# A nanobody on the acidic helix of a GIY-YIG family protein

A lone arginine stands out on the helix where this nanobody is modelled to sit, because most of the charged residues around it are acids. The target is a GIY-YIG nuclease family protein from Saprospirales, and the sequence shown may be one domain of it.

Target sequence: MGLKVDRIYYSANEEAPNEGFTDVVVVLENGKQYIAAFFTYDHVMERRHQHLLNRQKCEGAYFWRKNMVLVEGCNLDVIREVVQCLIDEGEFLEAFEKI

Starting nanobody sequence: QVQLVETGGGLVQTGGSLRLSCKASGRTESILAVGWFRQAPGKERDFVAKIGRILGRTTYADSVKGRFTISRDNASNMVYLLMNNLKPEDTAVYYCAALTSVVGNSESPENYDYWGQGTQVTVSS

The two are predicted to dock like this:
Amino acid sequence: MGLKVDRIYYSANEEAPNEGFTDVVVVLENGKQYIAAFFTYDHVMERRHQHLLNRQKCEGAYFWRKNMVLVEGCNLDVIREVVQCLIDEGEFLEAFEKI
Amino acid sequence: QVQLVETGGGLVQTGGSLRLSCKASGRTESILAVGWFRQAPGKERDFVAKIGRILGRTTYADSVKGRFTISRDNASNMVYLLMNNLKPEDTAVYYCAALTSVVGNSESPENYDYWGQGTQVTVSS
């Protein structure tokens, strides 16, 4: 039997994500906590468009964040399943940073 | 507060097919994934297949890959296990189970919180 996740929440203590970006905290039953930045694909494309318009990030040539996870949606049900997928694939500790 | 009921078991000959059904009721929104497990006499309960409730991602035990297909209908809260090319070693009681927490091993039966009563599958020579 492996570790069990106690809870997952948005870093800003909000019940729902904003329009496509949220920092996500995963708390294990042993008290250890991990964080990653979740973005929807749509949000990243919108940010790229704004960078182009505002001449930022080499006019939208790149987008990056530390511990970035791209997802179809940022609601909690989706995020919980994505975290389970990352664990199943052995990728959780590379995607999330310990805090 | 999740109830699961399996149907569809029975006796089939080697090479035959069966489709198992799992009806979920109660607080089905709490389900992260539904898994199928099986238990042959004198053996431990083994993982067969799993499907995620939201994203529909599937996982199969190596022994059933290419022969079994897990699928779902969220509108009816049904999960199905289509079993093709059945072999005598597939003989077991099949259980559906619901995972409601993110866990380190989603193929381990001890991590599943709700279980059906099981349905017998017998594959004859």

Residues are numbered sequentially along each chain. The target's arginine is R80. Its charged neighbors on the helix are D77, E81, D88 and E89, with V78, V82, V83, Q84, C85 and I87 among them. Beside the helix lies the start of the target chain, including M1, L3, K4, V5 and I8.

The nanobody reaches this surface with three loops. CDR1 supplies L32. CDR2 supplies K50, R53, I54, L55 and R57, and CDR3 supplies T100, V102, V103, G104 and S106. No laboratory measurement of affinity supports what follows: structures and outcomes alike are computed. Each variant is compared with the working design, meaning the best one so far, and replaces it only if it is predicted to do better.

1. L32 of the binder, in CDR1, lies against the target's R80, E81 and Q84. What does the swap L32→E do? The predicted effect is negative, so the starting sequence remains the working design. E32 forms a salt bridge with R80, but the leucine's packing is gone, and so is a hydrogen bond from the backbone of the binder's T100 to R80. I54 gains a contact with V78. One likely reason is that the new acid pairs with R80 but also sits near E81, which carries the same charge.

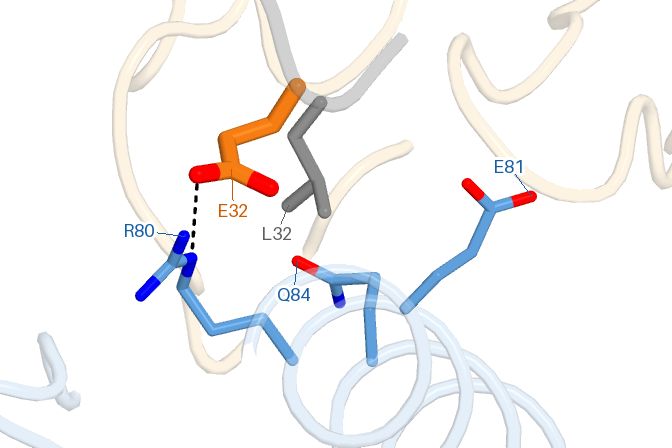
Close-up of L32→E, with the old side chain in gray, the new one in orange and the target's R80, E81 and Q84 in blue. Throughout, dashed lines are the polar contacts of just the one model drawn; the text counts only contacts that most of the models share.

2. V103, in CDR3, packs against the target's K4, and its backbone hydrogen-bonds to Q84. How does V103→A fare? It is inferior by the score, and the working design is kept. A103 holds the backbone bond to Q84 but no longer packs on K4. Two contacts appear elsewhere: L99 lies against Q84, and the backbone of S106 bonds to D88. They don't make up the difference in the prediction, perhaps because alanine is too small to cover K4.

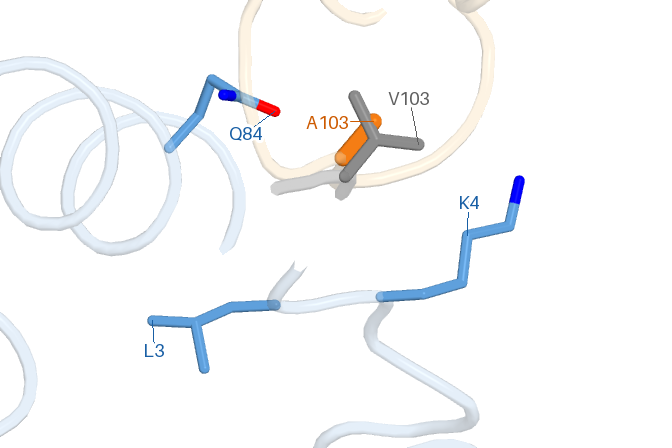
Close-up of V103→A, with the target's L3, K4 and Q84.

3. S106, also in CDR3, makes a hydrogen bond to the target's D88. Would the longer, still polar side chain of S106→Q serve there? By the model, this variant is much less likely to bind, and it is not carried forward. The serine's bond to D88 is lost, and Q106 has no position the model can trust. Glutamine can also form hydrogen bonds, so its greater size is the likelier problem.

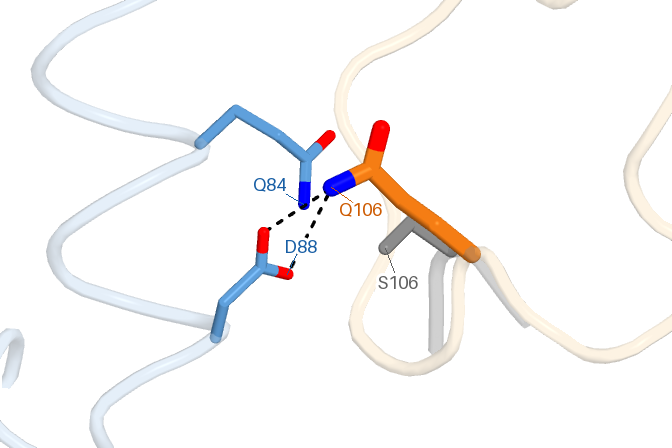
Close-up of S106→Q, with the target's Q84 and D88.

4. R53, in CDR2, forms a salt bridge with the target's D77, while its backbone bonds to E81. L99, in CDR3, only grazes Q84. What follows from R53→D/L99→E? Predicted binding is far weaker, and the working design stands. Neither new side chain is placed reliably. Both swaps bring negative charge to a surface rich in acids, and D53 would face D77 with like charge, so repulsion is a reasonable inference. The two swaps were made together, so their shares can't be separated.

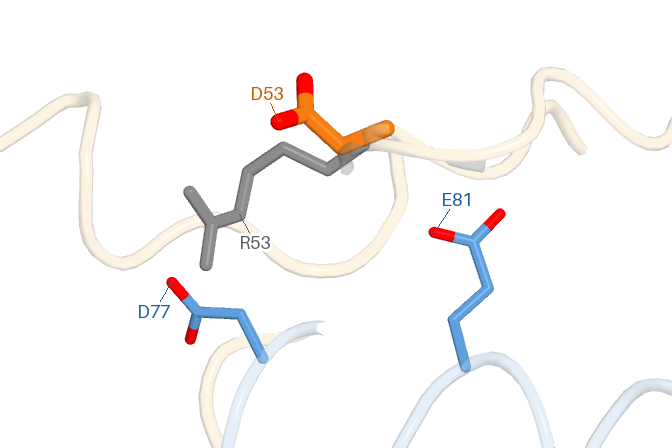
Close-up of R53→D, with the target's D77 and E81.

5. I54, in CDR2, packs on the target's D77 and bonds through its backbone to E81. What happens with I54→A/L99→V, which trims two hydrophobic side chains? The predicted effect is strongly negative, and the variant is set aside. Yet A54 retains both listed contacts, the backbone of S30 gains a bond to R80, and L55 now touches V78. V99 has no lasting contact, but L99 had little to lose. The contact list therefore doesn't explain the size of the drop. Less hydrophobic bulk may contribute, though the pair doesn't show at which position.

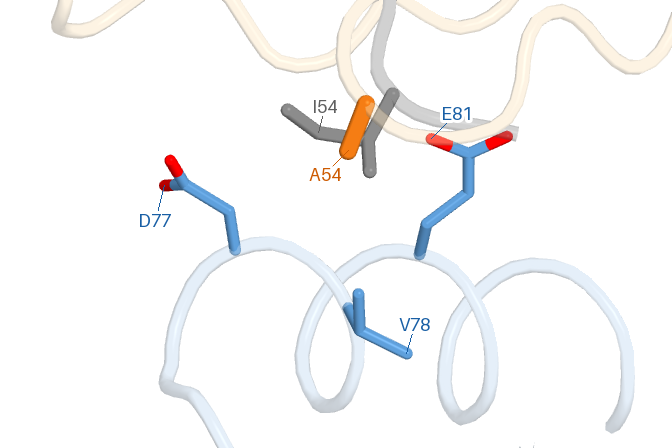
Close-up of I54→A, with the target's D77, V78 and E81.

6. Is the charge of R53 needed, or would a hydrophobic side chain of fair size do? R53→L puts that to the model, and the variant is inferior by the score, so nothing changes in the working design. L53 loses the salt bridge with D77 and the backbone bond to E81, keeping only a faint touch on E81. An uncharged side chain can't pair with D77, which probably accounts for part of the loss.

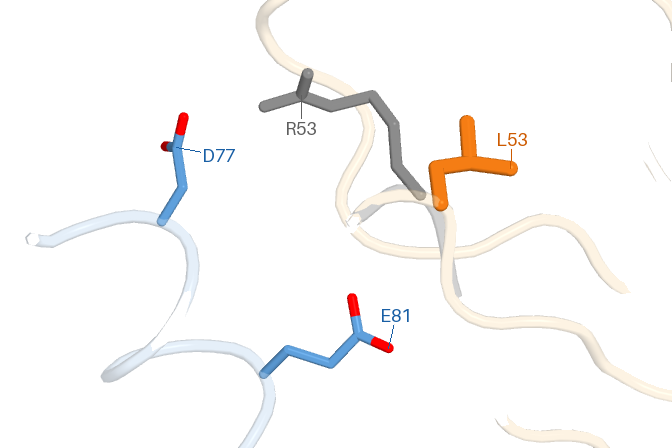
Close-up of R53→L, with the target's D77 and E81.

7. G56, in CDR2, has no side chain beyond a hydrogen and only skims the target's E81. What does G56→K bring? By the model, this variant is more likely to bind, and it becomes the working design. K56 itself still only skims E81. The recorded change is next door, where I54 now packs on E81 as well as D77. That small gain may help, but the contacts give only a thin explanation, and no salt bridge is modelled for the lysine.

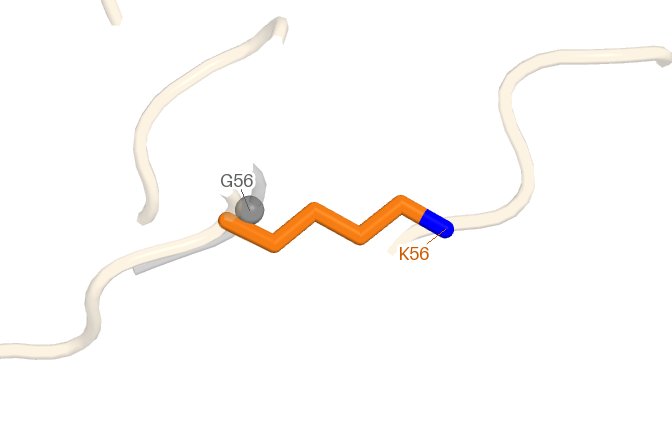
Close-up of G56→K, where no target residue is close enough to be drawn.

8. V102, in CDR3, shares a backbone-to-backbone hydrogen bond with the target's V5 and packs on V5, R80 and Q84. Can V102→M, a longer and more flexible hydrophobic side chain, improve on it? Predicted binding is weaker, and K56 stays in a working design that is otherwise unchanged. M102 keeps the backbone bond and reaches I8 and V83, but it gives up Q84. The backbone of S30 also gains a bond to R80. Meanwhile the binder's R53 ends up near R80, and that meeting of like charges may be part of the cost.

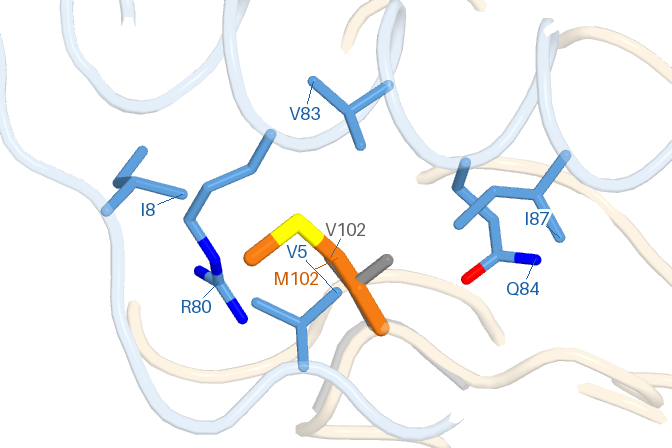
Close-up of V102→M, with the target's V5, I8, R80, V83, Q84 and I87.

9. G52, in CDR2, just brushes the target's E81. With so many acids nearby, what does the added positive charge of G52→R do? The variant is far inferior by the score and is dropped. R52 does find partners, packing on C85 and forming a salt bridge with D88. In exchange, L32 loses its contact with Q84, and R57 loses its contact with C85. A large side chain where there was none may crowd its neighbors, so the new salt bridge comes at their expense.

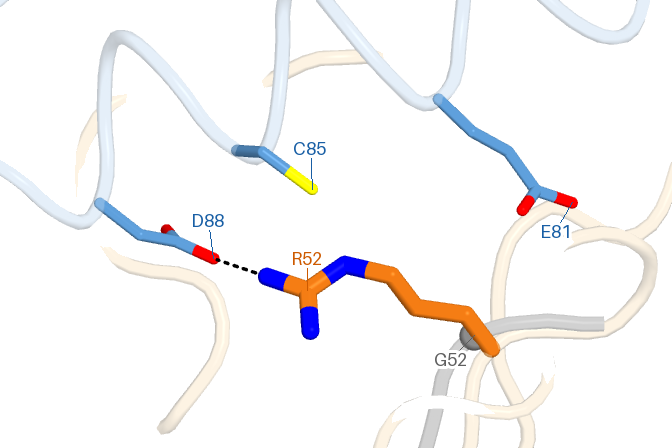
Close-up of G52→R, with the target's E81, C85 and D88.

10. What if position 102 carries a large aromatic ring, as in V102→W? The predicted effect is negative by a wide margin, and valine remains. The packing on V5, R80 and Q84 and the backbone bond to V5 are no longer seen, and the model can't settle where W102 goes. Size is the likely trouble: tryptophan is much bulkier than valine.

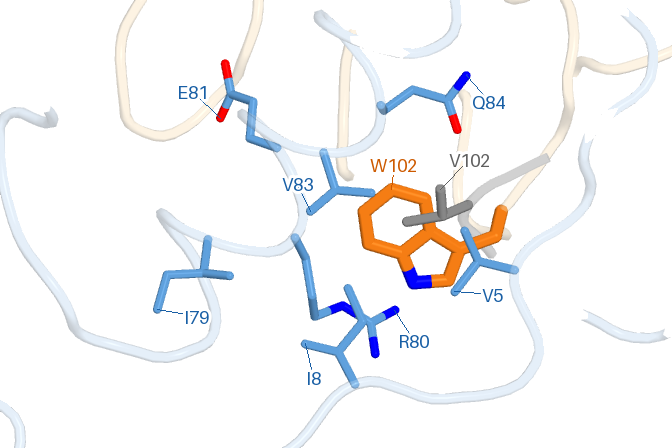
Close-up of V102→W, with the target's V5, I8, I79, R80, E81, V83 and Q84.

11. G104, in CDR3, shares a backbone-to-backbone hydrogen bond with the target's L3, next to where V103 meets K4. What does V103→Q/G104→V do to this stretch? This variant is much less likely to bind, by the model, and is not kept. Q103 holds the backbone bond to Q84 but loses the packing on K4. V104 keeps its bond to L3 and even packs on it. So most listed contacts survive, and they don't account for so large a fall. Exchanging a hydrophobic side chain for a polar one at 103 may matter, as may the added bulk at 104, but the pair can't tell them apart.

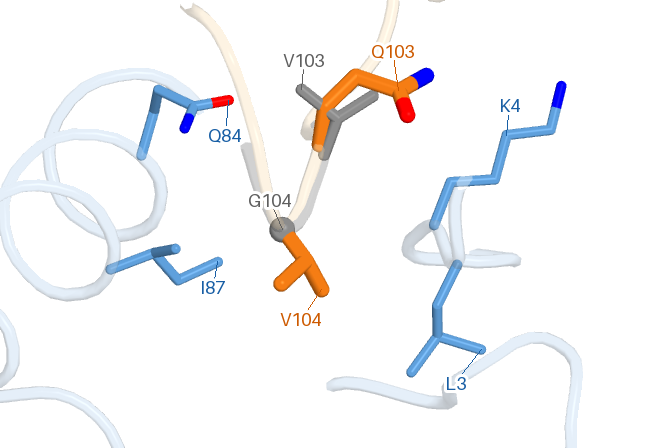
Close-up of V103→Q/G104→V, with the target's L3, K4, Q84 and I87.

12. L55, in CDR2, packs on the target's E81 and bonds to it through its backbone. N111, in CDR3, has no lasting contact with the target. What comes of L55→D/N111→S? Predicted binding is far weaker, and both original residues stay. The contacts of L55 disappear, and neither D55 nor S111 is placed with confidence. An aspartate beside E81 sets like charge against like, a plausible reason for the loss, although N111→S was not tested separately.

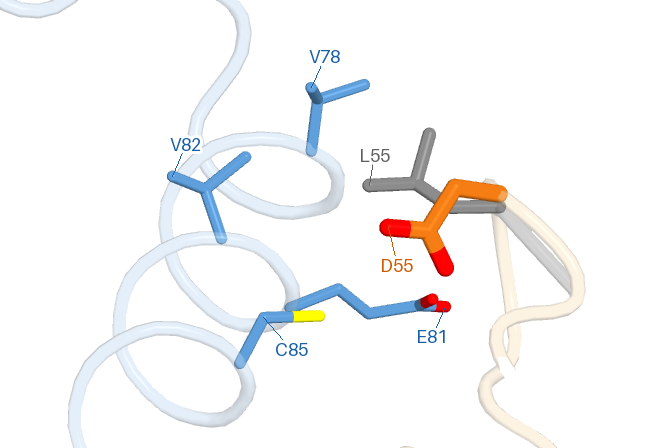
Close-up of L55→D, laid onto the earlier design's pose, with the target's V78, E81, V82 and C85.

13. Tyrosine is common in antibody loops. Does V102→Y/G104→Y suit this part of CDR3? It is far inferior by the score, and the working design is retained. Before the swaps, both positions bond backbone to backbone with the target, V102 to V5 and G104 to L3. Afterwards neither tyrosine has a dependable position, and those bonds are gone from the model. Two bulky rings are probably too much for this close-lying stretch, but the result doesn't divide the blame between them.

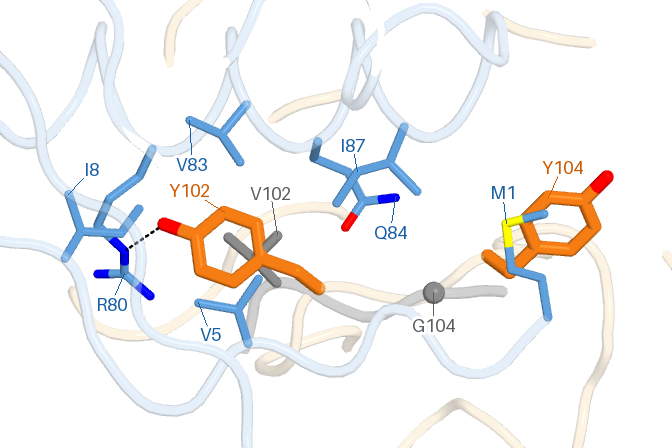
Close-up of V102→Y/G104→Y, with the target's M1, V5, I8, R80, V83, Q84 and I87.

14. In the working design, the binder's R57, in CDR2, packs on C85 and E89 and forms salt bridges with D88 and E89. L55 still covers E81. What does stripping both side chains, as L55→G/R57→G, do? The predicted effect is heavily negative, and the variant goes no further. All of those contacts vanish, and neither glycine is confidently placed. The pair removes a hydrophobic side chain and a positive charge at once, so either loss, or both, could be responsible.

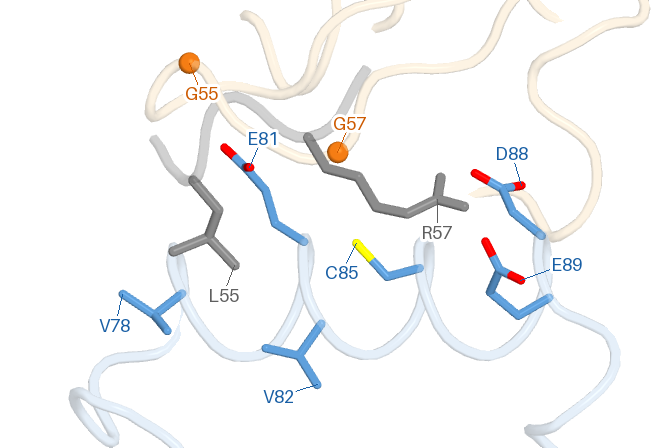
Close-up of L55→G/R57→G, laid onto the earlier design's pose, with the target's V78, E81, V82, C85, D88 and E89.

15. K56 still only skims E81, and V102 still packs on V5, R80 and Q84. How does K56→L/V102→I compare? Predicted binding is stronger, and both swaps enter the working design. I102 keeps every contact valine had, including the backbone bond to V5, and adds V83. L56 touches E81 as lightly as lysine did. Isoleucine is only slightly larger than valine and just as hydrophobic, which may let it cover a little more without crowding. Still, the swaps arrive together, so the gain can't be assigned to either.

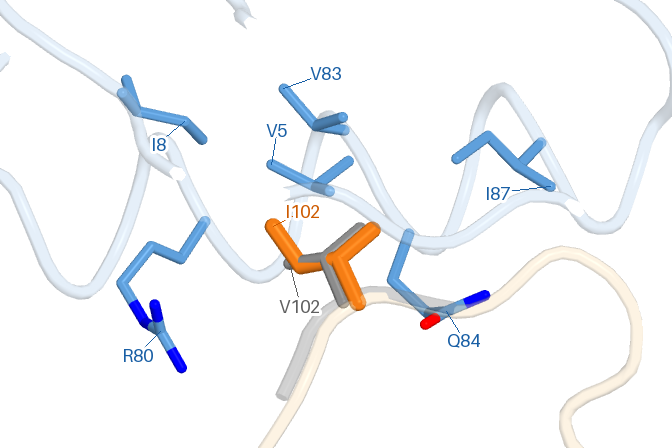
Close-up of V102→I, with the target's V5, I8, R80, V83, Q84 and I87.

16. G52 and R53 are neighbors in CDR2, the first near E81 and the second paired with D77. What does G52→N/R53→H do? By the model, this variant is much less likely to bind, and it is rejected. N52 makes only light contact with E81 and C85. H53 retains the backbone bond to E81, but the salt bridge with D77 is lost. Histidine is mostly uncharged at neutral pH, so weaker pairing with D77 is a fair inference, though N52 may add to the damage.

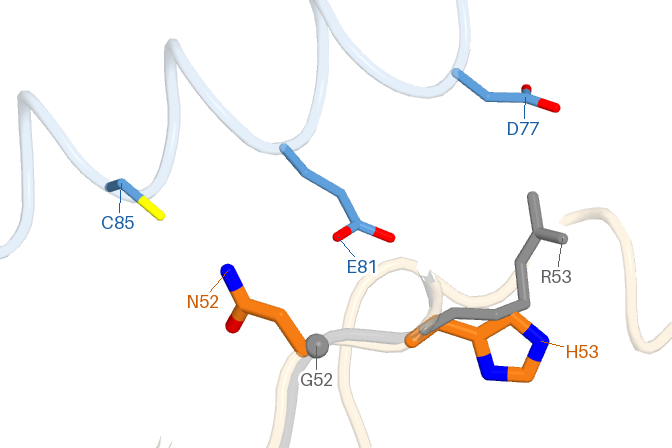
Close-up of G52→N/R53→H, with the target's D77, E81 and C85.

17. K50, in CDR2, forms a salt bridge with the target's D88. How much rests on that side chain, if K50→A cuts it back to a methyl group? Predicted binding is far weaker, and the lysine stays. A50 has no reliable position and no listed contact, and the salt bridge is gone. Alanine has no charge to offer D88, which is the simplest explanation. Here a single swap isolates the position.

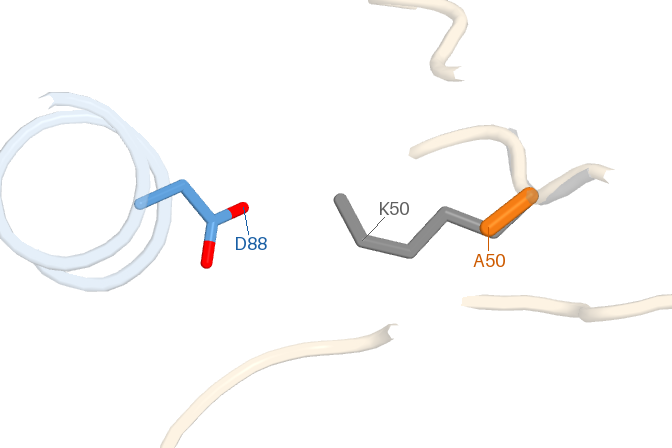
Close-up of K50→A, laid onto the earlier design's pose, with the target's D88.

18. I54 now packs on both D77 and E81, two acids. Does I54→R, which offers them a positive charge, do better? The variant is far inferior by the score, and isoleucine keeps its place. R54 holds the backbone bond to E81 and packs on V78, but it loses the packing on D77 and E81, and no salt bridge appears. The model seems to favor a compact hydrophobic side chain here over a long charged one, even with acids close by.

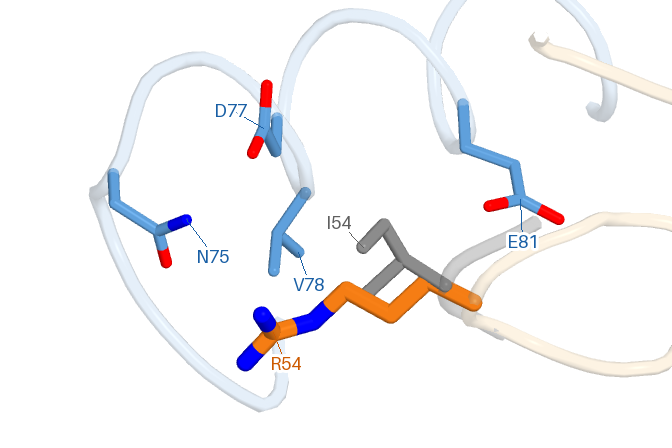
Close-up of I54→R, with the target's N75, D77, V78 and E81.

19. Threonine keeps serine's hydroxyl group and adds a methyl. Is S106→T a harmless exchange? The predicted effect is negative, and the working design is left alone. The hydrogen bond to D88 is lost, leaving T106 with only slight contact with Q84 and D88. The extra methyl may be enough to disturb a position that seems to suit a very small polar side chain.

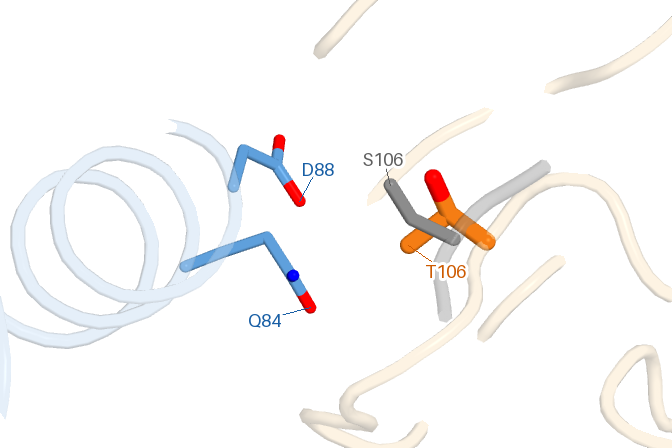
Close-up of S106→T, with the target's Q84 and D88.

The best design overall is therefore the one reached with K56→L/V102→I. It differs from the start at two positions, G56→L and V102→I, and is predicted to bind better than the start. The model has moderate confidence in its interface.

Final nanobody sequence: QVQLVETGGGLVQTGGSLRLSCKASGRTESILAVGWFRQAPGKERDFVAKIGRILLRTTYADSVKGRFTISRDNASNMVYLLMNNLKPEDTAVYYCAALTSIVGNSESPENYDYWGQGTQVTVSS

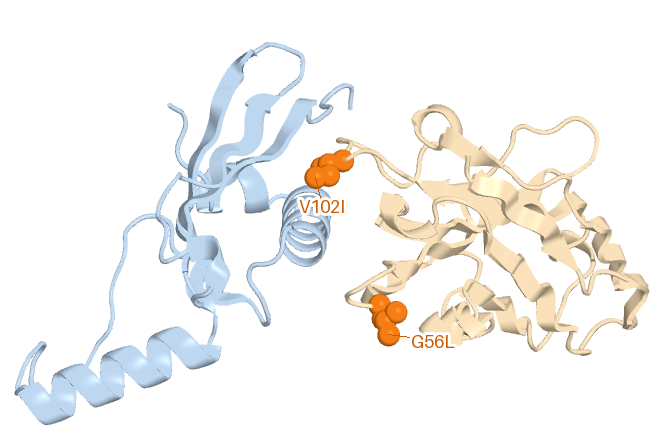
The whole final complex, with the target in pale blue, the binder in pale orange and the side chains that differ from the start shown as orange spheres.

What, then, does this target want from a binder? The predictions favor positive charge in CDR2 placed opposite the helix's acids. K50 pairs with D88, and its loss alone is costly. R53 pairs with D77, and leucine, aspartate and histidine all do worse there, although the last two were tested alongside other swaps. R57 pairs with D88 and E89, but it was removed only together with L55, so its own weight is unknown.

Charge is not welcome everywhere. Position 54 favors isoleucine over arginine, and the alanine result points the same way, with the doubt that L99 changed too. L55 looks best left hydrophobic, since aspartate and glycine both fail there, each in a pair. L32 is preferred to glutamate. G52 seems to need to stay small: arginine fares badly despite gaining a salt bridge, and asparagine does so alongside R53→H. Position 56 is more forgiving, as both lysine and leucine appear in improved designs, with few contacts to explain why.

In CDR3, position 102 favors a compact, branched hydrophobic residue. Valine and isoleucine serve, methionine is worse, and the large aromatics do badly, tyrosine only as part of a pair. V103 is preferred to alanine, and probably to glutamine. G104 is best left as glycine on present evidence, though it was never changed alone. S106 should stay serine, since even threonine loses the bond to D88. The predictions advise against adding acids to face this acidic helix, putting bulk where the loops lie close, and trusting one new contact to repay the loss of several old ones.